The target is a DNA-binding transcriptional regulator (XRE-family HTH domain) from Allisonella histaminiformans.

Target sequence: MNAKELIGEMVNERMAKGWTQYRLAKKSGISREAIAKIERGNRTPNLTTFIVLMGAMGIEIELKKESEKK

Starting nanobody, numbered sequentially rather than by an antibody scheme: QVQLQESGGGLVQAGGSLRLSCAASGRTFSFLNVGWFRQAPGKEREFVATVKPLDGSIVYADFVKGRFTLSRDNAKNMVYLQMNSLKPEDTAVYYCGAAHSLRVQIDASEYDYWGQGTQVTVSS

Structure prediction before any mutation:
Amino acid sequence: MNAKELIGEMVNERMAKGWTQYRLAKKSGISREAIAKIERGNRTPNLTTFIVLMGAMGIEIELKKESEKK
Amino acid sequence: QVQLQESGGGLVQAGGSLRLSCAASGRTFSFLNVGWFRQAPGKEREFVATVKPLDGSIVYADFVKGRFTLSRDNAKNMVYLQMNSLKPEDTAVYYCGAAHSLRVQIDASEYDYWGQGTQVTVSS
């Protein structure tokens, strides 16, 4: 999964919750303008911004190790 | 999810000091606003102090400014509230709370995680 796909998942979650960009901005403390640019692909969020946006929507990011054949 | 546990409460005489600790579990502590609120019997939960993630900017409620000091140790997943010059009106259950916000958050309704609270009692 790449960064573009992760942003797509973020957008899908916001829309599934029925939240406006404004509501996400209020909850996360990240400006609505920044959220709009991120969602359009005009701005790449740093890791902290992405984690906080997802956390504001109740989403915890987990690293999964691939299964080893050995 | 984040779990929070307060400690350090107790009985102290007016003018005394206590140091409250908030221990957090979970992987996202360093990305959270972490703050202290207090609740006296029959009253609503009241903002005391909070520290935002990243630059560590701190905001205190007007009534506690100068007497209390908030500090944050991300390596230990700890937030501390040093309370000096305690008064009987500081008597309350003190709660540690956390919110997913890059800005300072003083609104208790925007906090998603809470500890069970620690009692602070200040006798005259």

None of the structures or binding outcomes here has been measured; all are predictions.

The first mutant swaps H to Y at position 100, in CDR3, and predicted binding is improved. The histidine lies against target G55 and A56. Tyrosine keeps G55, trades A56 for V52, and reaches E60, which it both contacts and hydrogen bonds. A larger ring with a polar tip probably suits this spot because it can cover the flat helical surface at the glycine while reaching the acid beyond. This mutant becomes the parent.

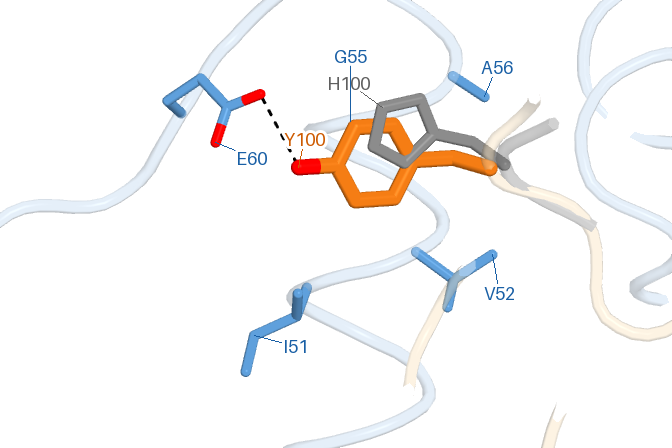
H to Y at position 100, with the old side chain gray, the new one orange, and target residues I51, V52, G55, A56 and E60 blue. These views use one predicted model apiece and draw its polar contacts as dashes; the text goes by what most predictions agree on, which may be fewer bonds.

Swapping S to E at position 109, also in CDR3, is predicted to be neutral. The serine only grazes target K27, and the glutamate does no more. An acid near a lysine might look promising, but no salt bridge forms, and the parent keeps S109.

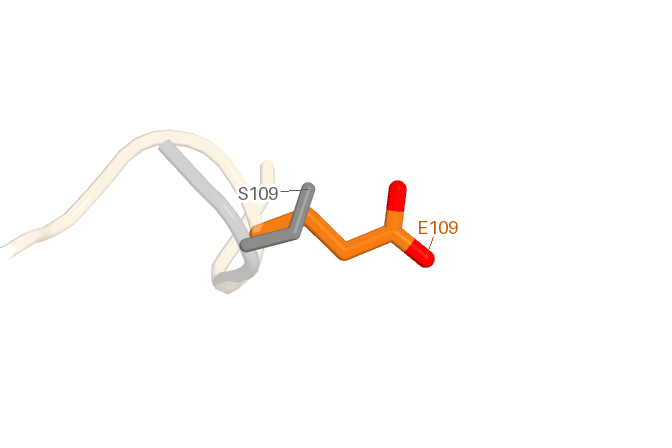
S to E at position 109, with no target residue near enough to be drawn.

With R to N at CDR3 position 103, predicted binding is essentially unchanged. Both side chains rest against G29 in a target loop, which suggests that the arginine's length and charge are dispensable there. The parent stays as it is.

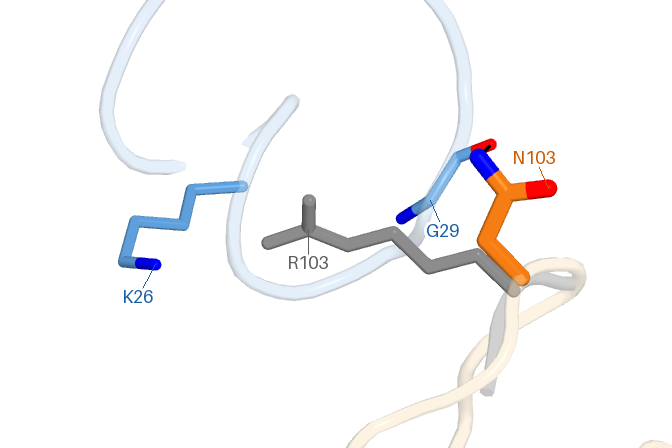
R to N at position 103, shown with target K26 and G29.

The next mutant tries R to F at position 103, and it underperforms badly in silico. Where arginine sits against target G29, phenylalanine leaves the nanobody without a reliable modelled placement, so there are no new contacts to read. Since arginine and asparagine both work, the site may prefer a polar side chain to a rigid, nonpolar ring. R103 is retained.

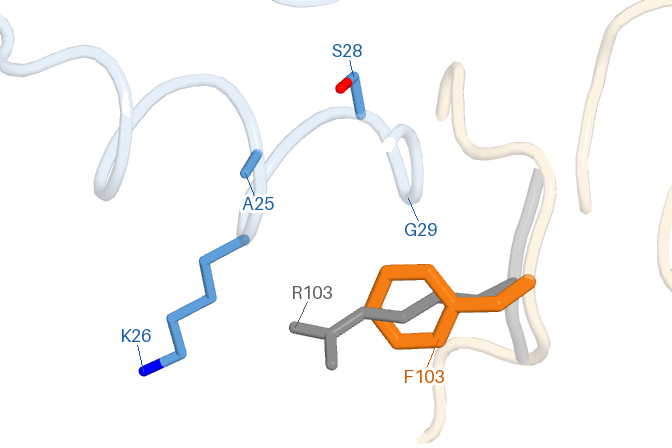
R to F at position 103, shown with target A25, K26, S28 and G29.

For L to P at position 102 in CDR3, predicted affinity is far lower. The leucine does two jobs: its backbone hydrogen bonds to the backbone of target S28, and its side chain nestles against I30 and V52. The proline mutant gives no trustworthy complex. Proline lacks an amide hydrogen, restricts the backbone and has less reach, so it plausibly compromises both jobs. The parent keeps its leucine.

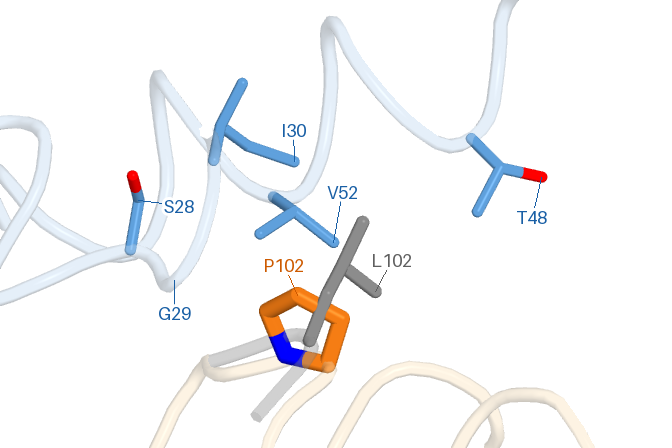
L to P at position 102, shown with target S28, G29, I30, T48 and V52.

Next door, S to F at position 101 reduces predicted binding. The serine hydrogen bonds to the backbone of target S28. Phenylalanine spreads over K27, S28 and G29 but cannot make that side-chain bond, and the salt bridge from nanobody E110 to target R23 disappears too. The added surface apparently fails to repay the lost polar interactions, and the swap is dropped.

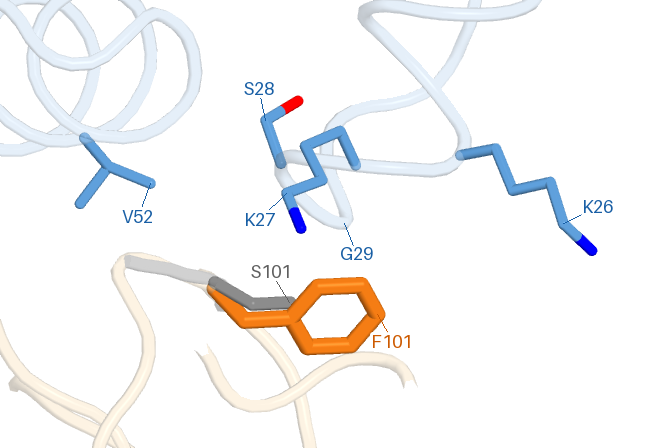
S to F at position 101, shown with target K26, K27, S28, G29 and V52.

A to V at position 99, in CDR3, is computed to be favorable. Alanine has no consistent contact with the target, and valine just brushes K27. Nearby, nanobody S101 gains a hydrogen bond to the K27 backbone. With so light a direct contact, the benefit may come from the branched side chain settling the loop against the target. V99 joins Y100 in the parent.

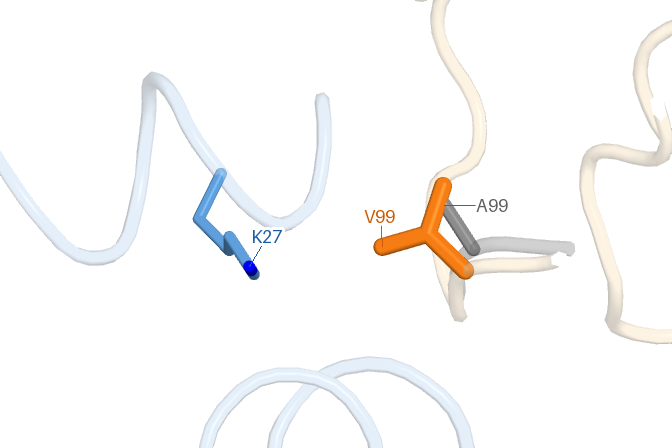
A to V at position 99, shown with target K27.

The swap of D to E at CDR3 position 112 is predicted to be strongly deleterious. The aspartate forms a salt bridge with target K27, whereas the glutamate mutant cannot be placed on the target with any certainty. The charge is the same and the side chain is only one methylene longer, so the likely issue is exactly where the carboxylate sits. D112 stays.

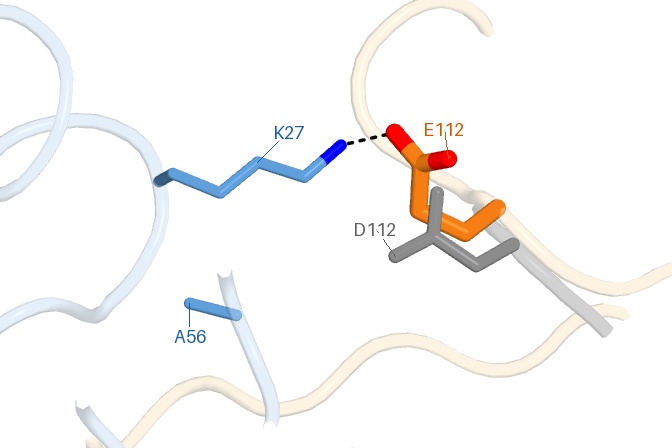
D to E at position 112, shown with target K27 and A56.

Back at position 101, S to D sharply reduces predicted binding. In this parent the serine hydrogen bonds to the backbone of target K27 and lies against S28; with aspartate, no dependable binding mode emerges. A hydroxyl can donate to a backbone carbonyl, while a carboxylate cannot and would be repelled by it. That would fit the phenylalanine result, since neither replacement offers a donor. The serine is kept.

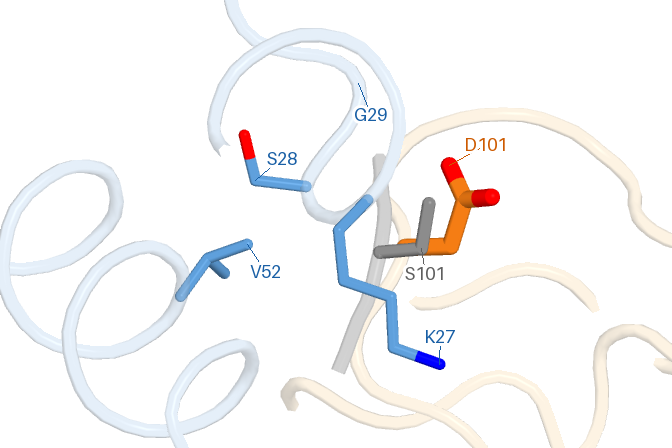
S to D at position 101, shown with target K27, S28, G29 and V52.

In CDR2, the mutant with K to A at nanobody position 52 outperforms the parent in silico. Neither lysine nor alanine holds a contact with the target, so the interface does not explain the gain. Removing a long, charged side chain may help the nanobody's own loops settle, but that is conjecture. A52 is carried forward.

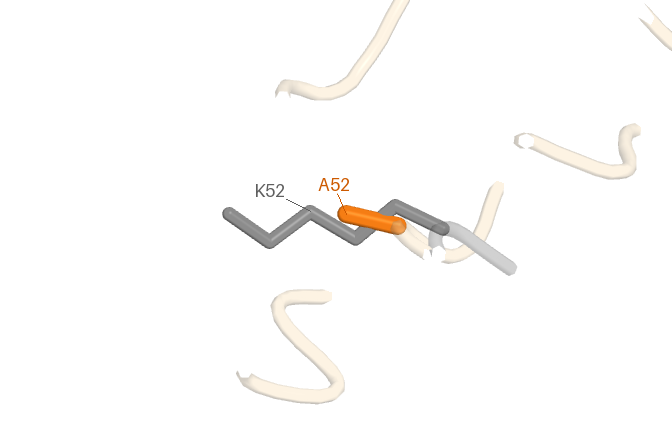
K to A at nanobody position 52, with no target residue within drawing range.

S to E at position 109 is tried again on the updated parent, and predicted affinity is about the same. This time neither residue stays in touch with the target. Being neutral in two backgrounds suggests that this position is peripheral, and the swap is again left out.

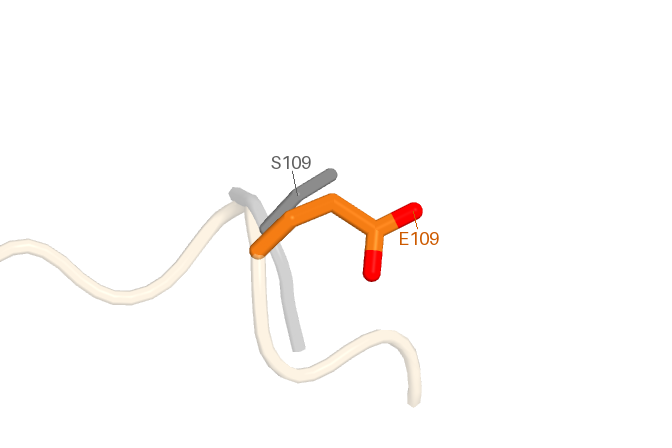
S to E at position 109 in the updated parent, with no target residue close enough to show.

Y to S at position 100 is computed to be highly unfavorable. Tyrosine contacts target G55 and E60 and hydrogen bonds to the latter. Serine still touches G55 and finds a hydrogen bond to the backbone of target V52, but it loses E60 altogether. A hydroxyl alone seems insufficient without the ring that covers the surface and carries it out to the acid. The parent retains Y100.

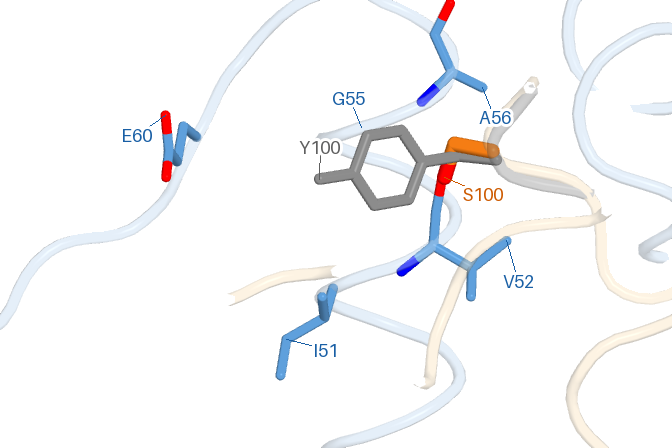
Y to S at position 100, shown with target I51, V52, G55, A56 and E60.

With S to G at position 101, predicted affinity is much lower. The serine here sits against target S28 and hydrogen bonds to the backbone at K27 and S28. Glycine loses those bonds and only skims K27, S28 and V52, and it may also loosen the loop. Bulky, acidic and absent side chains all fare worse than serine, which points to its small hydroxyl as the useful feature. S101 remains.

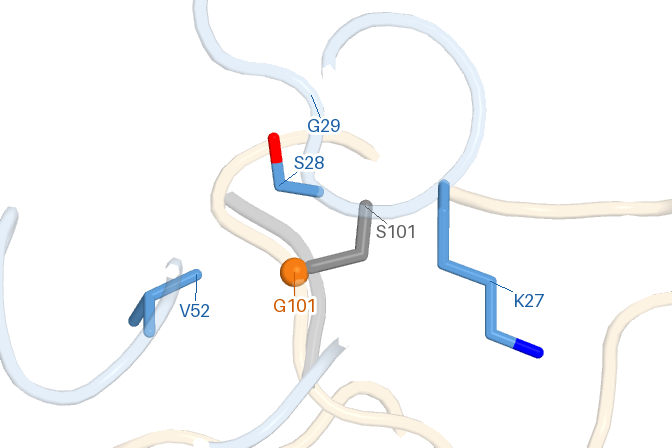
S to G at position 101, shown with target K27, S28, G29 and V52.

Swapping Y to R at position 100 leaves predicted binding greatly reduced. Arginine could in principle pair with target E60, but the tyrosine's contacts with G55 and E60 give way to a complex too uncertain to interpret. Taken with histidine and serine, this suggests that the site wants an aromatic ring with a well-placed polar group, and that a complementary charge is no substitute. Tyrosine stays in the parent.

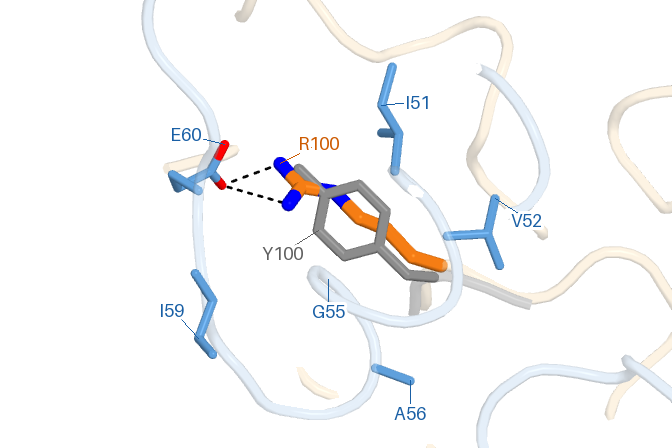
Y to R at position 100, shown with target I51, V52, G55, A56, I59 and E60.

In CDR1, N to T at position 33 is predicted to be beneficial. Neither side chain engages the target persistently, so the contacts offer no explanation. Threonine favors extended backbone conformations and could support the strand leaving CDR1, though nothing here tests that idea. This mutant becomes the parent.

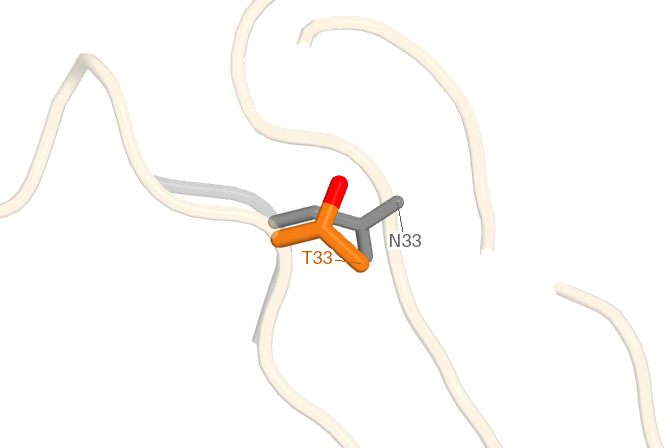
N to T at position 33, with no target residue near enough to appear.

V to P at CDR3 position 104 leaves predicted binding effectively unchanged. Neither residue makes a lasting target contact. Nanobody Y113 picks up a hydrogen bond to target E60, without a clear net benefit. Proline is presumably tolerated here because this position, unlike 102, has no interface bond to give up. The parent keeps V104.

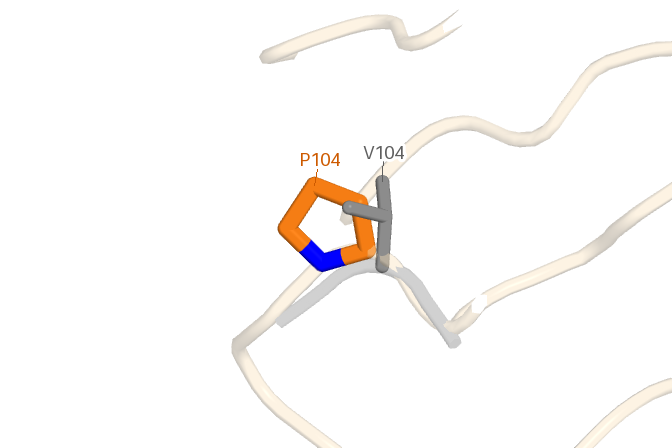
V to P at position 104, with no target residue close enough to be drawn.

The best design overall carries four swaps: N to T at position 33, K to A at position 52, A to V at position 99 and H to Y at position 100. It far outperforms the starting nanobody in silico, and its interface is modelled with confidence.

Final sequence: QVQLQESGGGLVQAGGSLRLSCAASGRTFSFLTVGWFRQAPGKEREFVATVAPLDGSIVYADFVKGRFTLSRDNAKNMVYLQMNSLKPEDTAVYYCGAVYSLRVQIDASEYDYWGQGTQVTVSS

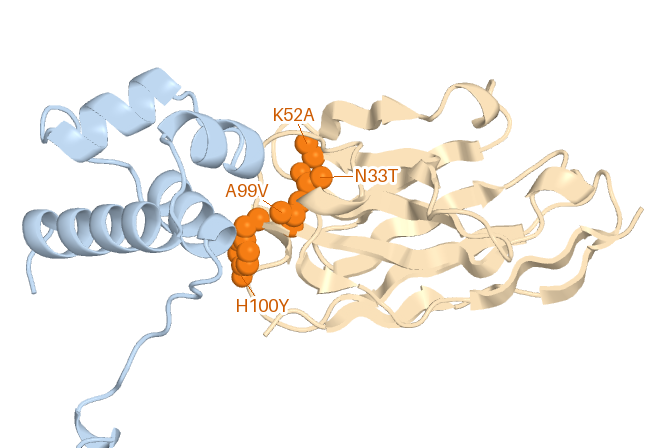
The final complex, with the target pale blue, the nanobody pale orange, and the side chains that differ from the start as orange spheres.

What the predictions favor against this target is a CDR3 fitted closely to the stretch from K27 to I30 and to the helical surface around V52 and G55. Nanobody position 100 wants tyrosine, covering target G55 and bonding to E60. Position 101 wants serine's small hydroxyl for the target backbone at K27, and leucine suits position 102, pairing with the S28 backbone while contacting I30 and V52. Aspartate at 112 supplies the salt bridge to target K27, and valine at 99 rests against the same lysine. Position 103, beside target G29, accepts polar arginine or asparagine.

Other nanobody residues contribute in the final model but were never varied. F31 lies against target T48, I51 and V52; Q105 hydrogen bonds to the backbone of K26 and K27; and E110 pairs with R23 while also bonding to the K27 backbone. Away from direct contact, the predictions prefer threonine at nanobody position 33 and alanine at 52, and are indifferent to glutamate at 109 or proline at 104. They argue against serine or arginine at 100, phenylalanine, aspartate or glycine at 101, proline at 102, phenylalanine at 103, and even the modest lengthening of the acid at 112.